# Antibody Fv variants against a DUF4168 domain-containing protein

Target, a DUF4168 domain-containing protein from the Bacteroidota/Chlorobiota group: MLLLVAAVSVTVASAQSNPSASLAPAPQQPVTIKPKMKLADVKAVANFIQGVELRGTEVDAYLDTRKVLMDASEAATKASKKDEDVVSVEMRLDQAQNLFTLMQRGSLKGAEAEKWREIVQSLQDAVKAEQDKKK

Starting Fv, numbered sequentially along each chain: VH: EVQLVQSGAEVKKPGASVKVSCKASGYTFTSFPIHWVRQAPGQGLEWIGGINPYYGSAIYRRKFQGRVTMTADTSTSTVYMELSSLRSEDTAVYYCARLIFLTFDYWGQGTLVTVSS VL: DVQVTQSPSSLSASVGDRVTITCRSSQSISEESSSYLLSWYLHKPGKAPQLLIYEASKRASGVPDRFSGSGSGTDFTLTISSLQPEDFATYYCMQFGGSQWTFGQGTKVEIK

Backbone model:
């Protein structure tokens, strides 16, 4: 997850100098999930993770995770959604896991605990919903 | 359905290296990190590190920093763990495990690595 | 560094007994969030570990109702309400903290 971001690019068997990549399999498509949360919560969690301390190797995963939340917030605003409206935030499963990790790293005030719990539950519910489709 | 299948047992001498594989199937490989956990004889479980195959990036427990390398091959849905400068204390069963929300939900069958002179 | 301590280190029990294992974490960022970071595993010799409980109290898929988890903050408990023959194993709690995964030392449950 976020803690797994290293400066070393371990792309799929770096086919860069791979002169005969004609046998390379098709890239796997990432699993996506669509957690539902209030627009206010999308903004709140995006703000929360900005305060989390990062190692330099974690920057790419952090920026990807932040971008998903910012894009969802921007799209909802352009669609005239209000802070109390529930929106679907499409993200890759690995991004959802990175977000979960970042949320566990930060410090919470007691007053934020129920909101934080709700956001975590929406991530887990979206994963369960996606897994249930494969049955 | 979800399976993690590891390579077979290895016998090594002190100072050598070992590379253990973990082939994933039944799920989208790049969506889940894979971590490595070992158990030495008579000991508990010990976390070694893990790799996120989407980014190709790994983290290691400090104890193993400098001796362990983890890599992922998306074309074969396989992760590898290489442990170098082996000592007798590295004798253990090595497990790969799939990470979901900081929890290990599926585990490989284990690979015994024996380090003896 | 997070330290995770289980109690007891071993116990002997009979089929049908109620078994309780405790897990204490040395620290987390917040007591309210620490339950999300705690899971329990079952491990039998020659087999892979098996996830039993995640988020302190939620049973993993396929885990029988006799297994339950509870606790918050730094103190957590795994309970087996009526021990079955297949439950003789070593049990581990695990906590994520300090950007690491830390297992307790394990609790071996043996037949009396």

Nothing here was measured: all structures and effects on binding are a model's predictions.

## Step 1: Heavy-chain Thr30Leu + Ser31Thr + light-chain Leu37Tyr + Lys58Phe

With these four mutations, computed binding goes down sharply, so the starting design remains the parent sequence. There, heavy-chain Ser31 hydrogen-bonds to target Val31 and Gln97, and light-chain Leu37 rests on target Gln104; the other two positions only graze the surface. The variant cannot be placed reliably, and no single mutation can be blamed.

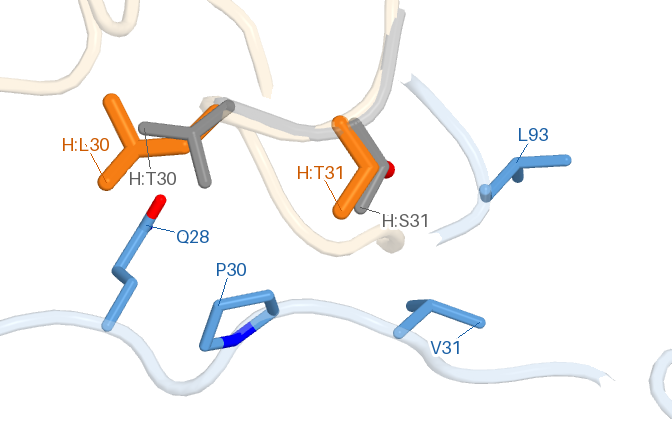
Heavy-chain Thr30Leu + Ser31Thr overlaid on the parent pose, with old side chains gray, new ones orange, and target Gln28, Pro30, Val31 and Leu93 blue. Only one of the repeated predictions is pictured each time, with dashes for its possible hydrogen bonds; a bond that most other predictions lack is treated as absent in the text.

## Step 2: Light-chain Ser33Gln

Ser33Gln is predicted to bind much better and is carried forward. Serine at this CDR-L1 position contacts only target Trp116. In a shifted pose, glutamine keeps that contact, adds target Leu108, and hydrogen-bonds to the backbone of target Met103, Gln104 and Gly106. The longer side chain probably reaches polar groups that serine cannot.

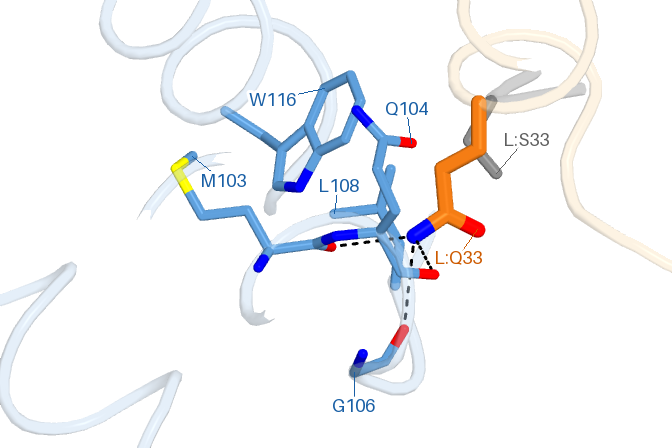
Light-chain Ser33Gln with target Met103, Gln104, Gly106, Leu108 and Trp116.

## Step 3: Heavy-chain Phe101Met

Phe101Met is predicted to bind much worse and is dropped. The CDR-H3 phenylalanine lies against target Gln97, Phe100, Gln124 and Val127, with its backbone hydrogen-bonded to Gln97. Flexible methionine may fill this site less well in the present sequence, though there is no dependable structure to check.

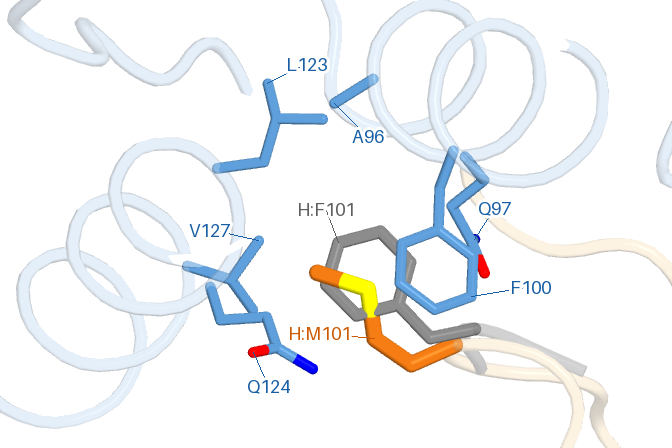
Heavy-chain Phe101Met overlaid on the parent pose, near target Gln97, Phe100, Gln124 and Val127.

## Step 4: Light-chain Gln33Arg

Gln33Arg leaves computed binding about the same, so glutamine stays. Arginine still bonds to the backbone of target Gln104 and Gly106 and lies against Leu108 and Trp116, suggesting that length and hydrogen-bond donors are what count. The pose moves, however, and light-chain Glu32 loses its salt bridge to target Arg117.

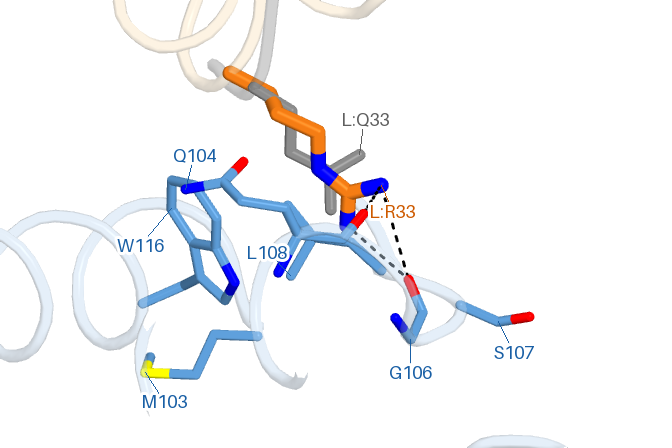
Light-chain Gln33Arg with target Gln104, Gly106, Leu108 and Trp116.

## Step 5: Light-chain Phe96Tyr

Computed binding goes up with Phe96Tyr, which joins the parent sequence. The CDR-L3 phenylalanine only brushes target Thr101 and Arg105, whereas tyrosine, with its added hydroxyl, hydrogen-bonds to Arg105. The Fv also resettles, bringing heavy-chain Ser57 onto target Thr57 and heavy-chain Ile59 onto target Arg55 and Glu58. The gain may come from the bond, the new packing or both.

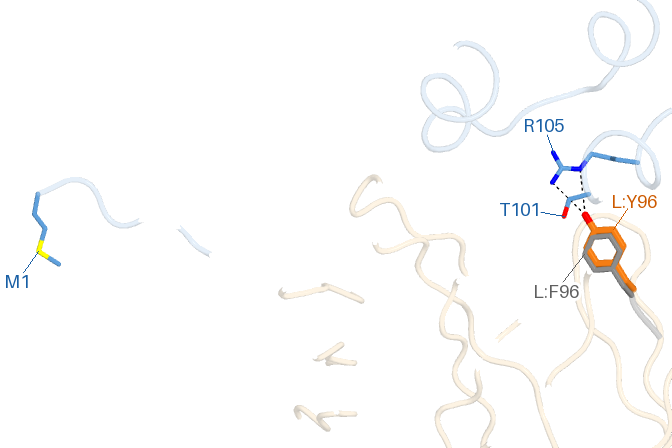
Light-chain Phe96Tyr with target Thr101 and Arg105.

## Step 6: Heavy-chain Phe32Leu

Phe32Leu is predicted to bind about as well and is not kept. Leucine preserves this CDR-H1 position's contact with target Leu93 and adds target Gln97. Meanwhile heavy-chain Ser31, Ile100 and Phe101 each lose a contact with that glutamine, so gains and losses may cancel.

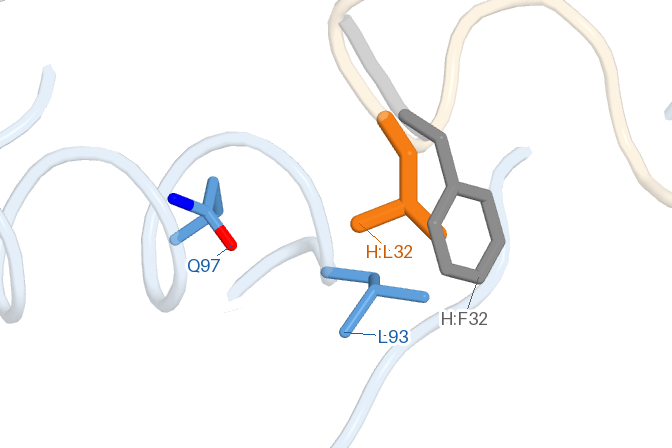
Heavy-chain Phe32Leu with target Leu93 and Gln97.

## Step 7: Heavy-chain Pro33His

Computed binding goes down steeply with Pro33His, and proline stays. Proline hardly reaches target Gln97, while histidine hydrogen-bonds to target Asn98. But heavy-chain Ser31 and Ile100 lose contacts with target Gln97, and heavy-chain Ser57 leaves target Thr57. Accommodating the bulkier ring may cost more than the new bond returns.

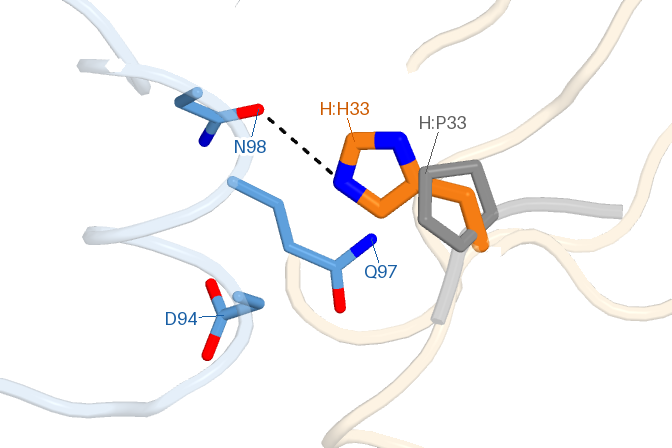
Heavy-chain Pro33His with target Asp94, Gln97 and Asn98.

## Step 8: Heavy-chain Ile59Tyr

Ile59Tyr makes little difference to computed binding and is set aside. In CDR-H2, isoleucine lies against target Arg55 and Glu58, and tyrosine against Arg55 alone. Either bulky side chain seems an adequate partner for the long arginine.

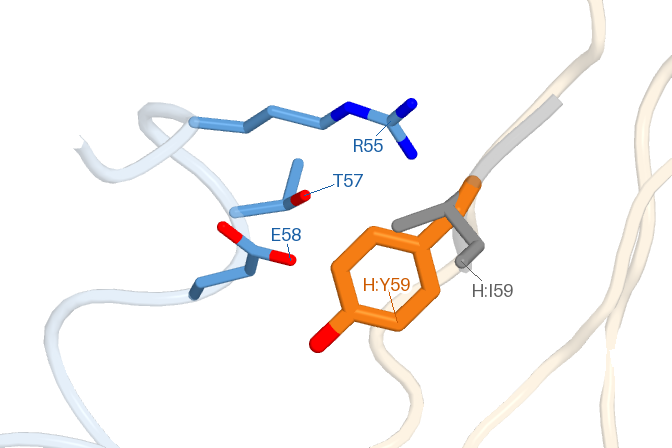
Heavy-chain Ile59Tyr with target Arg55, Thr57 and Glu58.

## Step 9: Heavy-chain Tyr54Trp + Tyr55Phe + Ala58Gly + Leu99Tyr

This combination is predicted to bind much worse and is discarded. In the parent heavy chain, Tyr54 hydrogen-bonds to target Arg92, Tyr55 to target Asp64 and Arg92, and the Ala58 backbone to target Thr57; Leu99 makes scant contact. Phenylalanine lacks a hydroxyl and glycine may loosen the loop, but without a trustworthy pose the cause stays open.

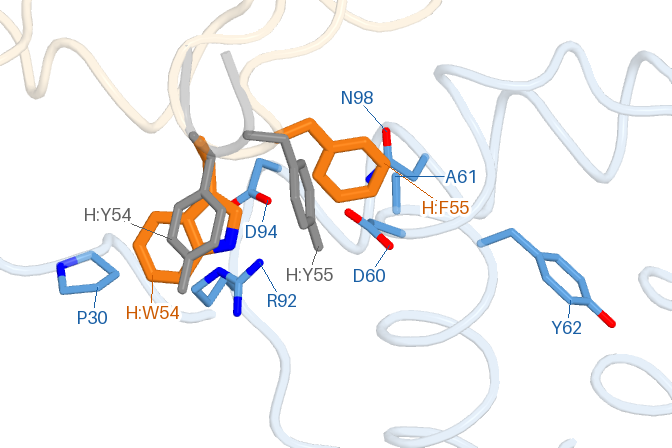
Heavy-chain Tyr54Trp + Tyr55Phe overlaid on the parent pose, near target Asp60, Ala61, Arg92 and Asp94.

## Step 10: Heavy-chain Phe101Trp

Phe101Trp sends computed binding far down, leaving the parent sequence unchanged. Phenylalanine now touches target Leu123 as well as Gln97, Phe100, Gln124 and Val127. Tryptophan may be too large for this site between helices, although the variant yields no reliable complex to confirm it.

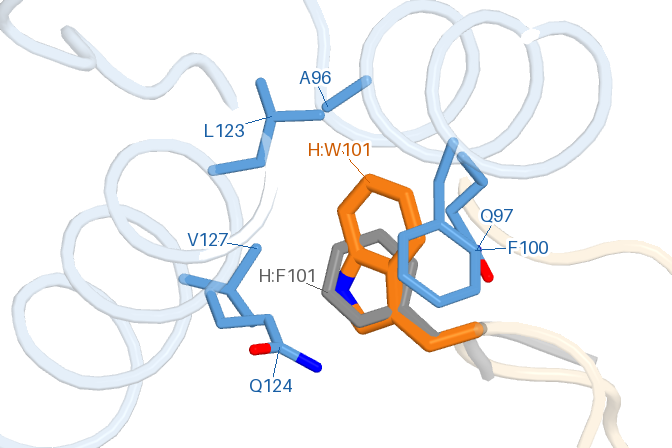
Heavy-chain Phe101Trp overlaid on the parent pose, near target Gln97, Phe100, Leu123 and Val127.

## Step 11: Heavy-chain Thr28Ser + Ser31Asp + Tyr55Phe + light-chain Leu37Asn

Together these mutations are predicted to bind much worse, and none is kept. In a shifted pose, heavy-chain Phe55 retains tyrosine's packing but not its hydrogen bonds to target Asp64 and Arg92. Heavy-chain position 28 comes off target Val31, heavy-chain position 31 loses its backbone bond to target Gln97, and light-chain Asn37 only skims target Gln104. Tyr55Phe also appears in step 9, which makes it a suspect, but it is never tested alone.

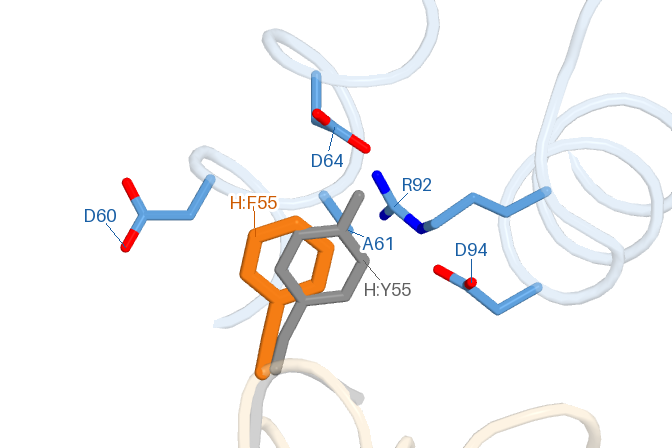
Heavy-chain Tyr55Phe, with the parent overlaid on the new pose, near target Asp60, Ala61, Asp64 and Arg92.

## Step 12: Heavy-chain Phe32Tyr

Computed binding holds roughly steady with Phe32Tyr, so the parent sequence stands. Both rings rest on target Leu93, and the added hydroxyl finds no steady partner on the target.

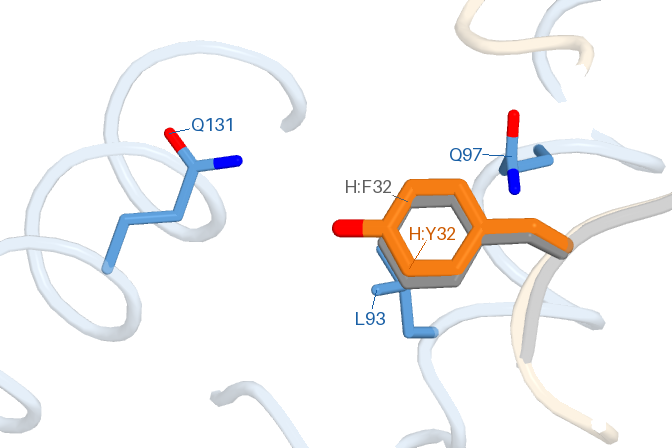
Heavy-chain Phe32Tyr with target Leu93, Gln97 and Gln131.

## Step 13: Heavy-chain Tyr54Ser

Tyr54Ser is predicted to bind about equally well and is not adopted. Serine trades tyrosine's packing and its bond to target Arg92 for a hydrogen bond to target Asp94. Heavy-chain Tyr55 gains a bond to target Asn98, while light-chain Tyr96 loses its bond to target Arg105. The ring appears replaceable, perhaps because new polar contacts compensate.

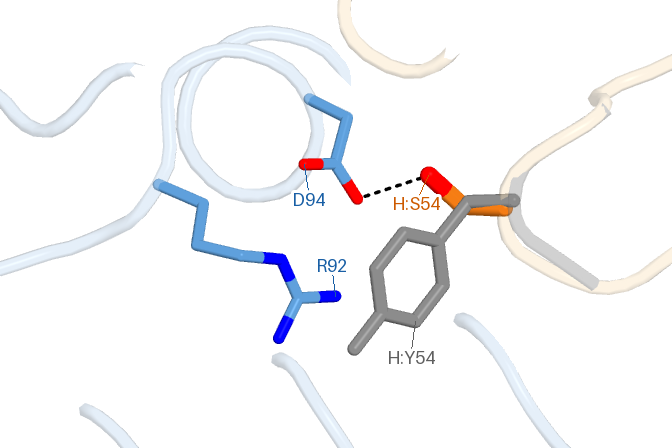
Heavy-chain Tyr54Ser with target Arg92 and Asp94.

## Step 14: Heavy-chain Pro33Gln

Pro33Gln is predicted to bind better and enters the parent sequence. Glutamine makes no lasting target contact, so direct interactions do not explain the gain. Heavy-chain Phe32 takes over from Ile100 against target Gln97, and the heavy-chain Tyr60 backbone bonds to target Arg55. Given the histidine result, removing proline is not enough; flexible glutamine may let the loops settle where a rigid aromatic ring does not.

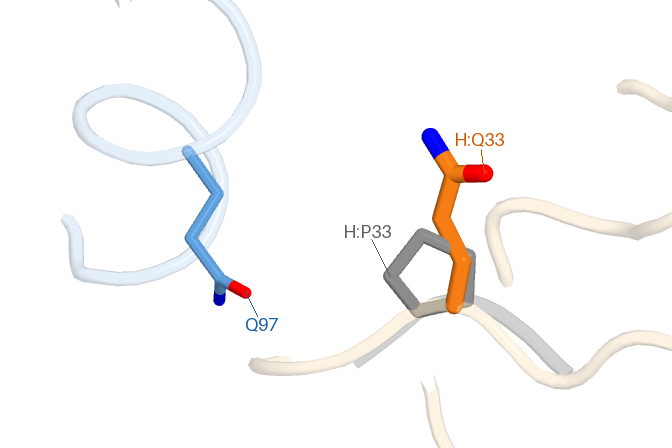
Heavy-chain Pro33Gln with target Gln97.

## Step 15: Heavy-chain Phe32Tyr + Ile100Leu + Phe101Met + light-chain Trp101Phe

Computed binding goes up, and all four mutations are carried forward. In the heavy chain, Tyr32 now hydrogen-bonds to target Gln131, Leu100 stays marginal, and Met101 reproduces phenylalanine's contacts. Light-chain position 101 has no steady target contact before or after. Light-chain Tyr96 exchanges its hydrogen bond for packing against target Thr101 and Arg105.

No single mutation can take the credit. In earlier parent sequences, heavy-chain Phe32Tyr alone is neutral and Phe101Met alone is predicted to bind much worse, so their effects probably depend on the surrounding residues.

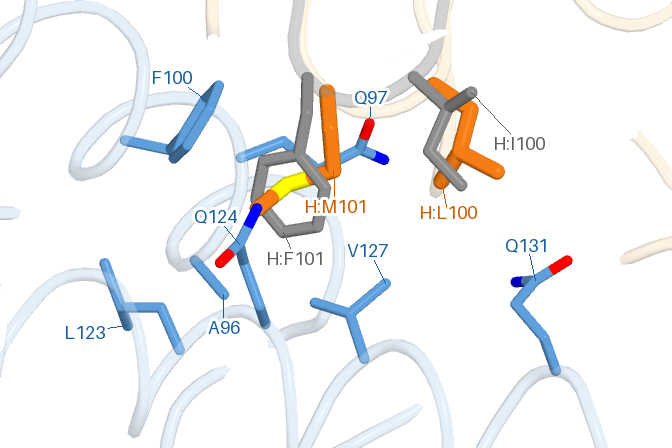
Heavy-chain Ile100Leu + Phe101Met with target Gln97, Phe100, Gln124, Val127 and Gln131.

## Step 16: Light-chain Glu55Tyr

With Glu55Tyr, computed binding is essentially unchanged, and glutamate stays. This CDR-L2 position gives up a hydrogen bond to target Gln124 and lays its new ring against target Phe100, apparently an even exchange.

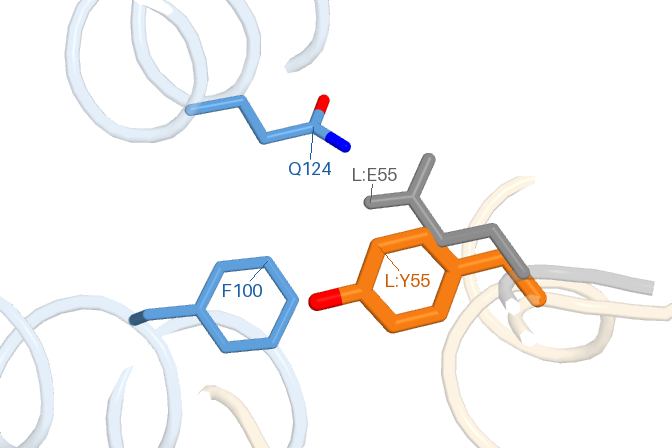
Light-chain Glu55Tyr with target Phe100 and Gln124.

## The final design and what the target wants

The best design comes from step 15 and is predicted to bind much better than the start. It carries heavy-chain Phe32Tyr + Pro33Gln + Ile100Leu + Phe101Met and light-chain Ser33Gln + Phe96Tyr + Trp101Phe.

Final Fv: VH: EVQLVQSGAEVKKPGASVKVSCKASGYTFTSYQIHWVRQAPGQGLEWIGGINPYYGSAIYRRKFQGRVTMTADTSTSTVYMELSSLRSEDTAVYYCARLLMLTFDYWGQGTLVTVSS VL: DVQVTQSPSSLSASVGDRVTITCRSSQSISEEQSSYLLSWYLHKPGKAPQLLIYEASKRASGVPDRFSGSGSGTDFTLTISSLQPEDFATYYCMQYGGSQFTFGQGTKVEIK

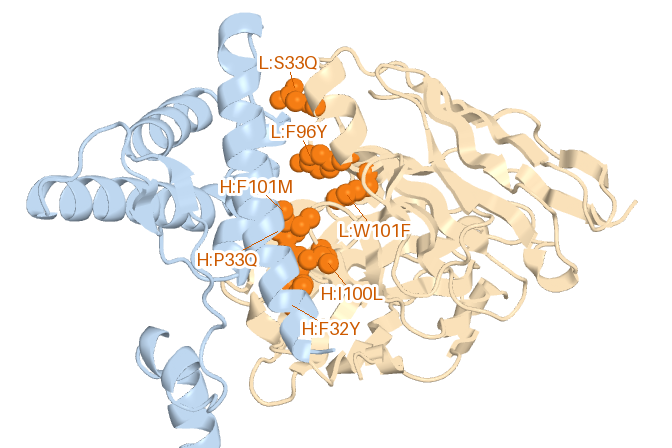
The final complex, with the target pale blue, the Fv pale orange, and side chains that differ from the start as orange spheres.

In the light chain, the predictions favor a long hydrogen-bond donor at position 33, glutamine or arginine, that reaches the target backbone around Gly106. They also prefer tyrosine to phenylalanine at light-chain 96, beside target Arg105.

At the center, heavy-chain residues 101 and 102 and light-chain Tyr36 cover target Phe100 with nonpolar surface. Heavy-chain 101 suits phenylalanine, with methionine favored only in the final combination. Heavy-chain 33 does best with glutamine, and heavy-chain Tyr55 is probably worth keeping for its bonds to target Asp64 and Arg92. Heavy-chain 32, 54 and 59 and light-chain 55 tolerate the single mutations tried.

The predictions argue against tryptophan at heavy-chain 101 and histidine at heavy-chain 33. They also suggest caution with heavy-chain Ser31 and light-chain Leu37, although these are only ever changed alongside other residues.